Engineer: The target is a STAS-like domain-containing protein from a Hyphomicrobiales bacterium.

Target sequence: MIRVLDIVPSADTTEQGLALLTHLLRGLRQEGDVVISFDGLRTATPSFVNASFVELLRDYPLEEIKRRVKVVKSTRLINEVIKERLFREAKLRAA

Starting nanobody, numbered sequentially: QVQLVESGGGLVQAGGSLRLSCAASGYIDDDYTMGWFRQAPGKEREGVAAMRLAFDFTLYADSVKGRFTISRDKGKNTVYLQMDSLKPEDTATYYCAAGEGYLRPKGYTQWGQGTQVTVSS

Structure prediction before any mutation:
Amino acid sequence: MIRVLDIVPSADTTEQGLALLTHLLRGLRQEGDVVISFDGLRTATPSFVNASFVELLRDYPLEEIKRRVKVVKSTRLINEVIKERLFREAKLRAA
Amino acid sequence: QVQLVESGGGLVQAGGSLRLSCAASGYIDDDYTMGWFRQAPGKEREGVAAMRLAFDFTLYADSVKGRFTISRDKGKNTVYLQMDSLKPEDTATYYCAAGEGYLRPKGYTQWGQGTQVTVSS
């Protein structure tokens, strides 16, 4: 399990998102699911989400990300930013 | 369209070092990733290292992390792979690539011809 606050002090910047991305891609290169905990965070910016979750689409299709990347101990606001950005970018790449 | 030319391969003893170069002829979009891949006979081509050019963000395969370093010289339009503490298992043809992926080859659209690295025990 990956805890966001164990990697970065907040979910605010592109640089923080890229730090999370490294862990997500390493997890996805292994078998099984990648579990990410947002425990201790109430929000995440679009910049953070773009640089972490949306960047996964460079190597993995949306349906694999949805199946293998599990977000836990999150908030509705964080979940909404992740979903909106990820699905929007996947749709643009399919067009 | 970019042309990629690798150089710097060769024969080296286990524990030794090599530095690979990848010269690019033409414009590479900052939104691109430059990657190093390798393929040994009878095996699948695998990602070794990647760099997202816009941020100089780097990634490594677990098998090479701590031993290999990807870098670039933007002024020379060249990407490098410094390979230290080489092992016989690192023996392969090494390819430079450009595209929109990270460590998976399918995200790459431009490929060099490859350079051979042989690590003897």
């Amino acid at each position: 399990m990956i805890r966001v606050l164990d990697i970065v002090p907040s979910a605010d910047t592109t640089e923080q998102g890229l730090a999370l991305l490294t862990h997500l891609l390493r997890g996805l290169r292994q078998e099984g699911d990648v579990v990410i905990s947002f425990d201790g965070l109430r929000t995440a910016t679009p910049s953070f989400v773009n640089a972490s979750f949306v960047e996964l689409l460079r190597d993995y299709p949306l349906e694999e990300i949805k199946r293998r990347v599990k977000v836990v101990k999150s908030t509705r606001l964080i979940n909404e930013v992740i979903k909106e950005r990820l699905f929007r970018e996947a749709k643009l790449r399919a067009a | 369209q970019v042309q990629l030319v690798e150089s710097g391969g060769g024969l080296v003893q286990a524990g030794g070092s090599l530095r690979l170069s990848c010269a690019a002829s033409g414009y590479i979009d900052d939104d691109y990733t430059m990657g190093w891949f390798r393929q040994a006979p009878g095996k699948e081509r695998e990602g070794v290292a990647a760099m997202r050019l816009a941020f100089d963000f780097t990634l490594y395969a677990d098998s090479v992390k701590g031993r290999f370093t990807i870098s670039r010289d933007k002024g020379k339009n060249t990407v490098y792979l410094q390979m230290d503490s080489l092992k016989p298992e690192d023996t392969a043809t090494y390819y430079c690539a450009a595209g929109e992926g990270y460590l998976r080859p399918k995200g790459y659209t431009q490929w060099g011809q490859g350079t051979q690295v042989t690590v003897s025990s």

Analyst: All structures and binding outcomes here are computed predictions, not measurements.

Engineer: What does L59->F in the binder's CDR2 do?

Analyst: Predicted binding is sharply reduced. Leucine rests against the target's T22 and L25, whereas the variant has no reliable pose. A rigid aromatic ring may fit poorly against this helix.

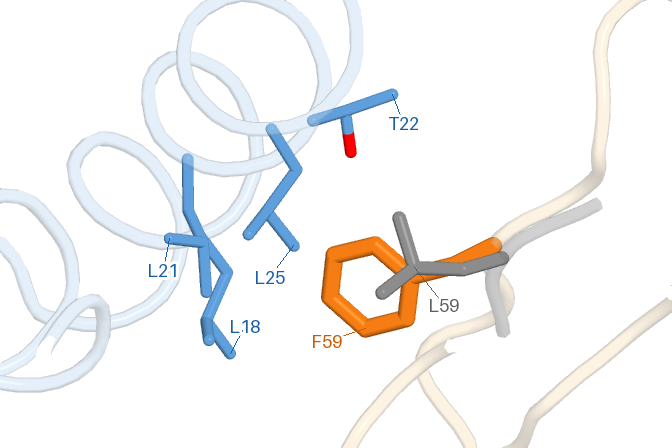
L59->F near target L18, L21, T22 and L25, with the old side chain gray, the new one orange and target residues blue. Only one of the repeated predictions is pictured each time, with dashes for its possible hydrogen bonds; the text goes by what most predictions agree on, which may be fewer bonds.

Engineer: And R104->K, in CDR3?

Analyst: It is predicted to bind far worse. Arginine lies against target D59 and Y60 and hydrogen-bonds to the D59 backbone. Lysine keeps the charge but yields no dependable complex, so charge alone seems insufficient.

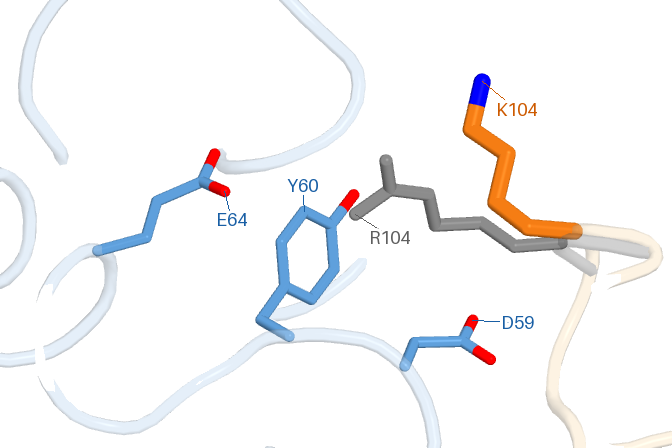
R104->K laid onto the earlier design's pose, near target D59, Y60 and E64.

Engineer: What about Y102->I in the same loop?

Analyst: Predicted binding is greatly reduced. Tyrosine touches target L21, L25 and R58, hydrogen-bonds to E55, and bonds through its backbone to D59. The variant cannot be placed with confidence, plausibly because isoleucine lacks both the ring and the hydroxyl.

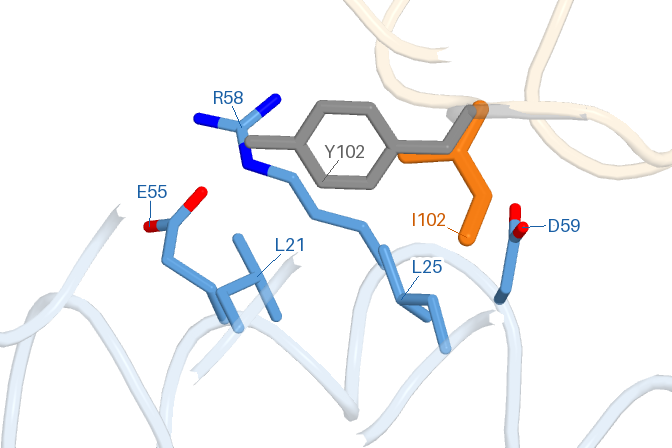
Y102->I laid onto the earlier design's pose, near target L21, L25, E55, R58 and D59.

Engineer: How does F57->Y + R104->S fare?

Analyst: The pair is predicted to bind much worse, and its position is uncertain. F57 in CDR2 sits on target L18 and L21. Serine is probably too short to cover target D59 and Y60 as arginine does, but this step cannot separate the substitutions.

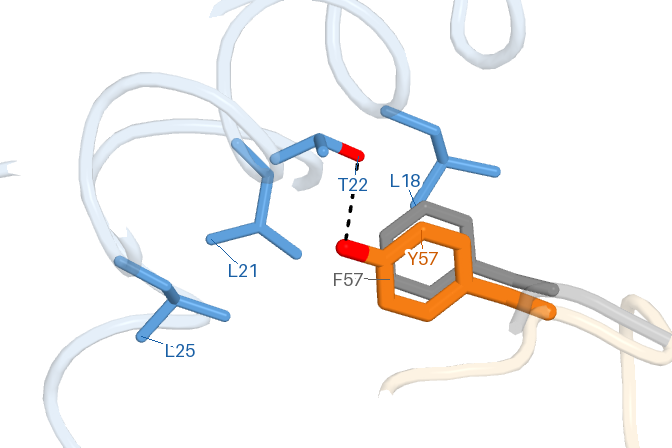
F57->Y near target L18, L21, T22 and L25.

Engineer: What happens with E100->R in CDR3?

Analyst: Predicted binding is improved, and this becomes the parent sequence. Both residues hydrogen-bond through their backbone to target R58, while binder R104 gains a backbone bond to target D59. The loop may settle better, though the contacts do not show why reversing the charge helps.

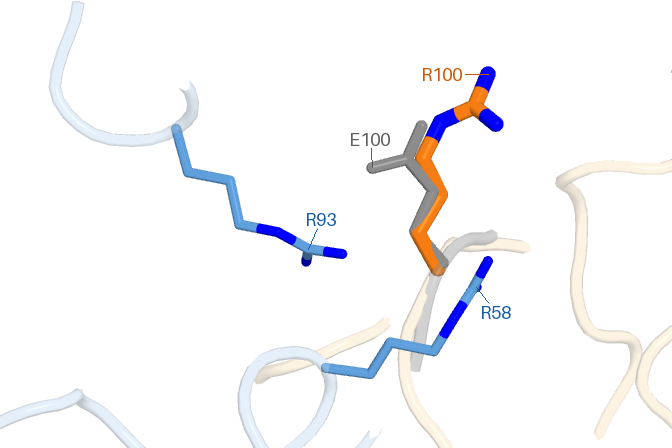
E100->R near target R58 and R93.

Engineer: Next door, G101->A?

Analyst: That is predicted to bind worse than the new parent sequence. Either residue only grazes target R58 and D59, but with alanine, binder R100 and R104 lose their backbone bonds to those residues. The loop may need glycine's small size or flexibility.

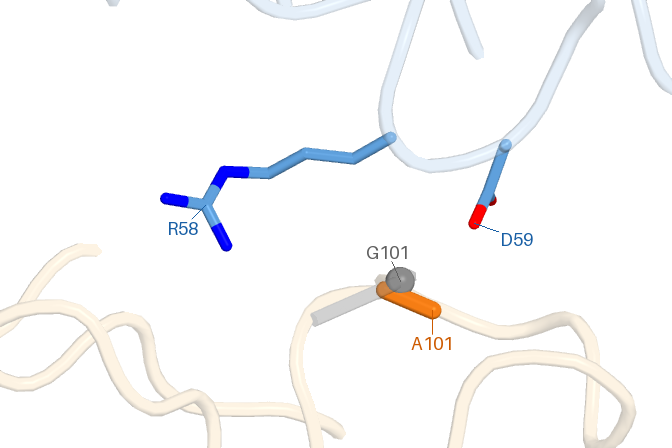
G101->A near target R58 and D59.

Engineer: Back in CDR2, what does R52->T give?

Analyst: Predicted binding is heavily reduced, with no trustworthy pose. Arginine forms a salt bridge with target E55 and lies against R58 despite their like charges. Short, neutral threonine presumably replaces neither contact.

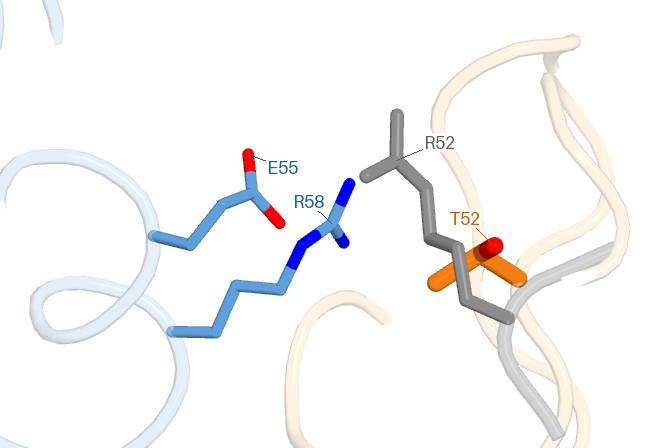
R52->T near target E55 and R58.

Engineer: And T33->W + L103->R?

Analyst: Together they are predicted to bind far worse. T33 in CDR1 hydrogen-bonds to target R58, while L103 in CDR3 leans on target R29 and bonds through its backbone to D59. No clear pose emerges. Tryptophan could crowd R58, or the new arginine could repel R29.

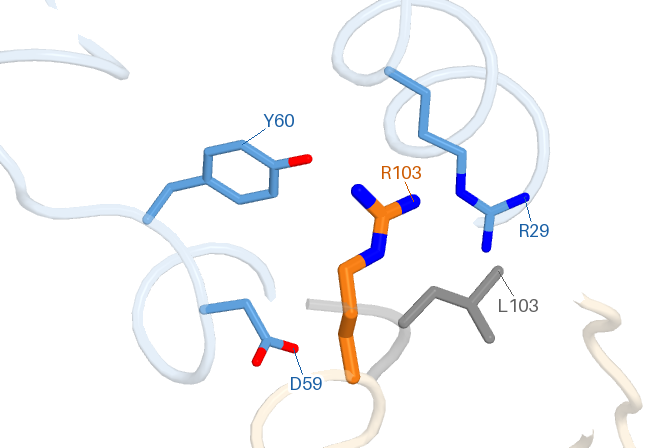
L103->R near target R29, D59 and Y60.

Engineer: What does F57->Y do by itself?

Analyst: It improves predicted binding and joins R100 in the parent sequence. The ring stays on target L18 and L21, and the added hydroxyl hydrogen-bonds to the side chain and backbone of T22. This points to serine as the problem in the earlier pair, although that pair also lacked R100.

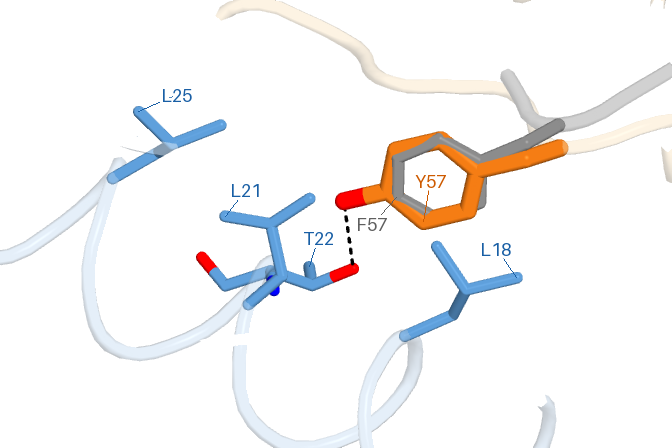
F57->Y near target L18, L21, T22 and L25.

Engineer: How about R100->K + L103->K?

Analyst: Predicted binding is steeply reduced. The parent's contacts with target R58, R29 and D59 give way to an unresolved pose. Again a positive charge replaces the leucine beside R29, so repulsion is plausible, but K100 may contribute.

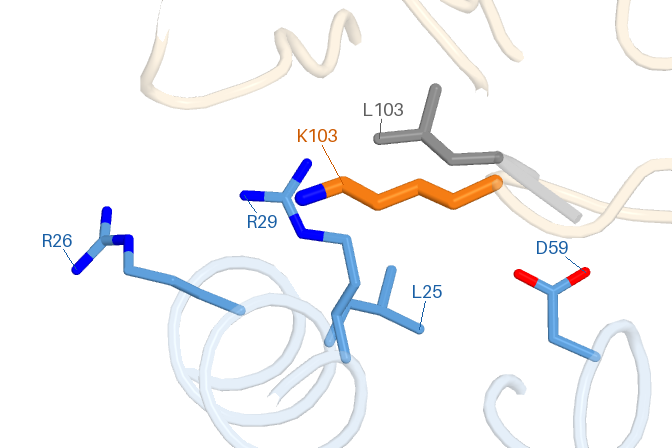
L103->K near target L25, R26, R29 and D59.

Engineer: What comes of Y57->N + R100->L?

Analyst: This variant is predicted to bind much worse and has no convincing placement. Asparagine can hydrogen-bond but lacks the ring that covers target L18 and L21. Leucine could in principle keep the backbone bond to target R58, though neither substitution is isolated.

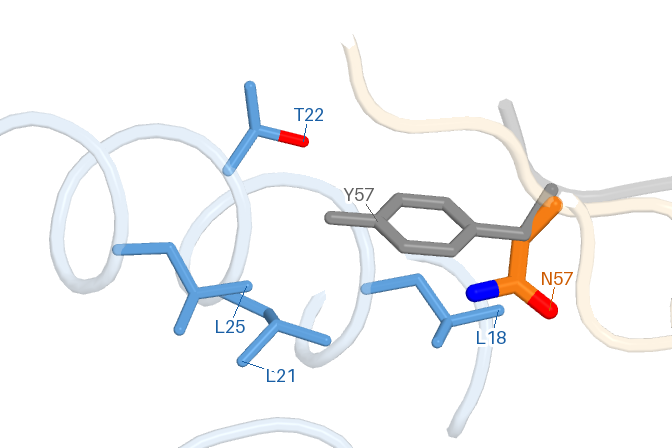
Y57->N near target L18, L21, T22 and L25.

Engineer: And Y102->W + L103->D?

Analyst: Predicted binding is severely reduced, and the pose is unreliable. Tryptophan is bulkier than tyrosine and has no hydroxyl for target E55. Aspartate might attract target R29, but it gives up leucine's nonpolar surface and sits near the acidic target D59. Either could be responsible.

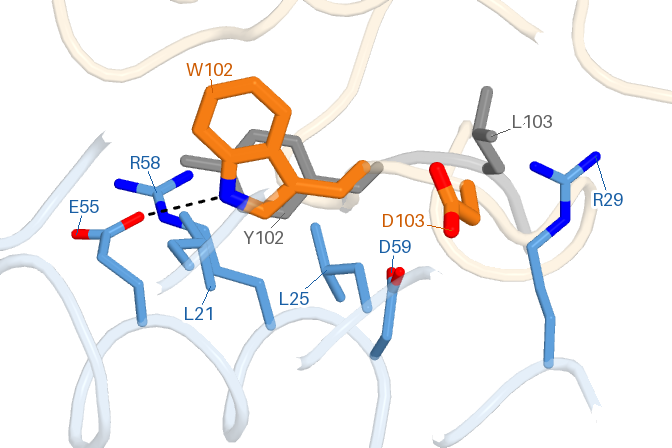
Y102->W + L103->D near target L21, L25, R29, E55, R58 and D59.

Engineer: What about R52->W?

Analyst: It is predicted to bind far worse. Tryptophan presses against target L18, E55 and R58, but the salt bridge to E55 is gone. Taken with threonine, this suggests that the charge pair matters more than bulk.

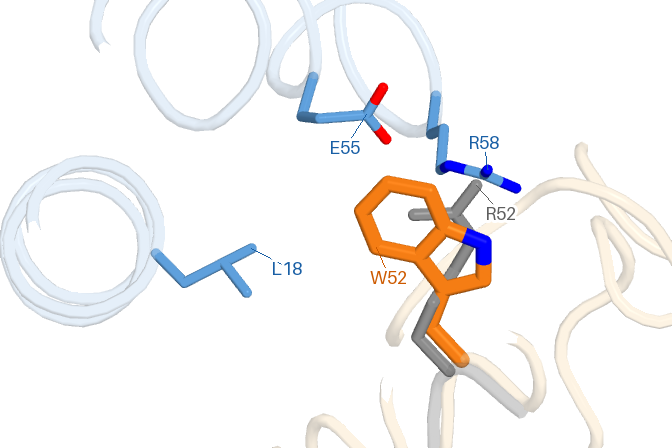
R52->W near target L18, E55 and R58.

Engineer: How does L103->W + R104->Y turn out?

Analyst: Predicted binding is improved, and both enter the parent sequence. W103 keeps leucine's contact with target R29 and its backbone bond to D59. Y104 still covers target D59 and Y60, trading arginine's bonds to D59 for a hydrogen bond to Y60. Binder Y57 also gains a bond to the target's L18 backbone. Broad, flat side chains may suit this surface, but the credit belongs to the pair.

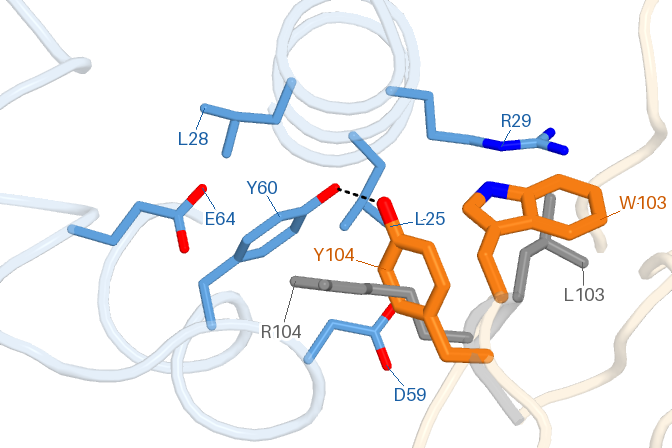
L103->W + R104->Y near target L25, L28, R29, D59, Y60 and E64.

Engineer: From there, R100->G?

Analyst: Predicted binding is reduced. Glycine retains the backbone bond to target R58, so the contacts do not explain the loss. Arginine may help through overall charge or loop shape.

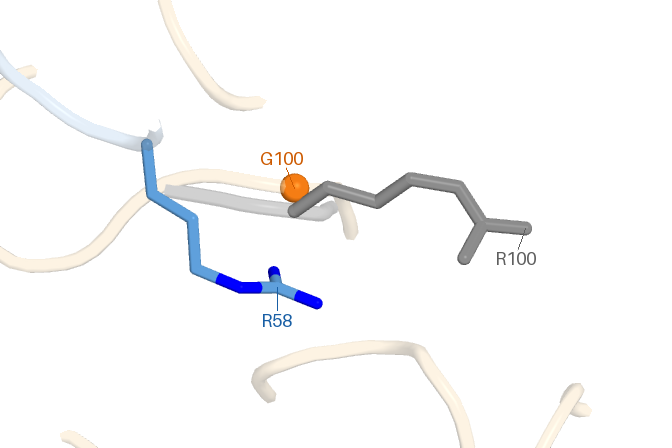
R100->G near target R58.

Engineer: What does Y102->H do?

Analyst: It is predicted to bind much worse. Histidine keeps the hydrogen bonds to target E55 and D59 and touches L25, E55 and R58, but no longer reaches L21. Binder Y57 also loses its bond to the target's L18 backbone, and binder L59 its contact with T22. Tyrosine's nonpolar reach seems to help seat CDR2 as well.

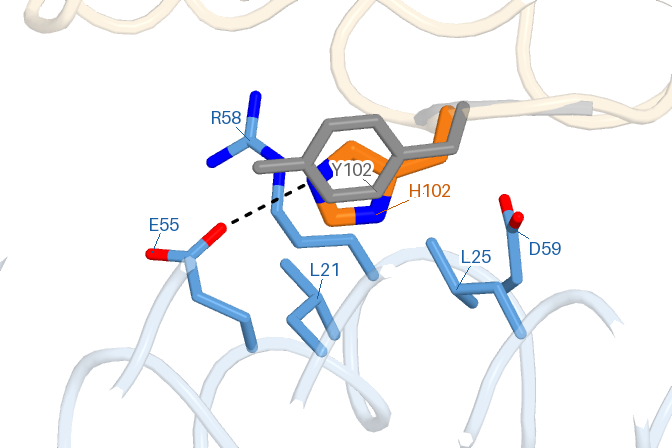
Y102->H near target L21, L25, E55, R58 and D59.

Engineer: And G101->L?

Analyst: Predicted binding is greatly reduced, even though leucine makes fuller contact with target R58 and D59, and binder T33 gains a hydrogen bond to R58. The contacts alone do not account for that. As with alanine, a side chain here may strain the loop.

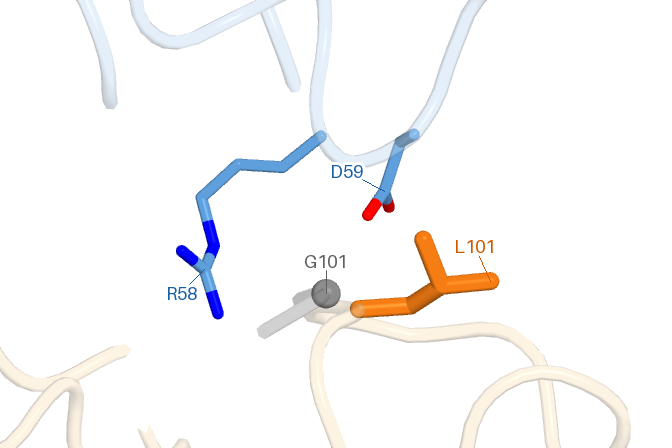
G101->L near target R58 and D59.

Engineer: What is the result of Y104->L?

Analyst: The variant is predicted to bind far worse. Leucine still touches target D59 and Y60 and adds a backbone bond to D59, while binder Y102 gains contact with target E55. However, the hydrogen bond to target Y60 disappears. Tyrosine and arginine both combine a flat group with hydrogen bonding, which may be what this position needs.

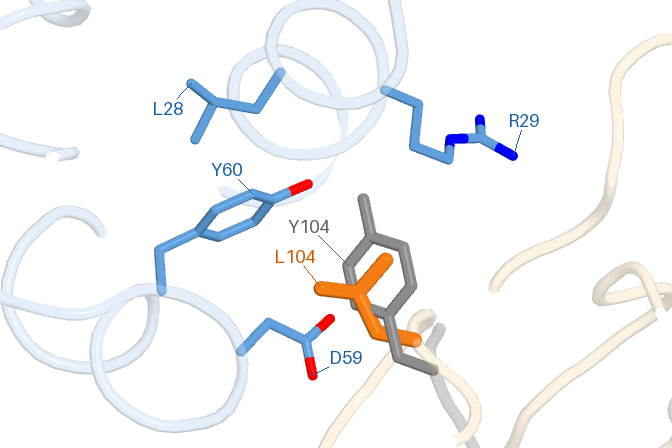
Y104->L near target L28, R29, D59 and Y60.

Engineer: Which design is best overall?

Analyst: The one carrying F57->Y + E100->R + L103->W + R104->Y. It is predicted to bind far better than the starting nanobody, with a confidently modelled interface.

Final sequence: QVQLVESGGGLVQAGGSLRLSCAASGYIDDDYTMGWFRQAPGKEREGVAAMRLAFDYTLYADSVKGRFTISRDKGKNTVYLQMDSLKPEDTATYYCAAGRGYWYPKGYTQWGQGTQVTVSS

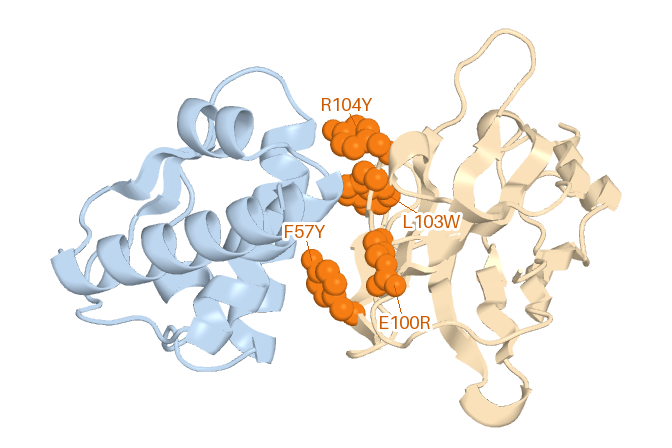
The whole final complex, with the target pale blue, the binder pale orange and the side chains that differ from the start as orange spheres.

Engineer: What does this target want from a binder?

Analyst: Along the target helix bearing T14, L18, L21, T22 and L25, the predictions favor nonpolar cover from binder F55, Y57 and L59, with the Y57 hydroxyl bonding to T22. Binder Y102 links that patch to target E55, R58 and D59, and seems to need both its ring and its polar tip. Binder R52 supplies a positive partner for target E55. Binder D31 and D62 form salt bridges with target R58 and R26, although neither is varied here.

In the rest of CDR3, the predictions favor arginine at 100, glycine at 101, and W103 with Y104 against target R29, D59 and Y60. They disfavor phenylalanine at binder position 59, alanine or leucine at 101, lysine or leucine at 104, and giving up R52 or Y102. Charged residues at 103 also look risky, though they appear only alongside other substitutions.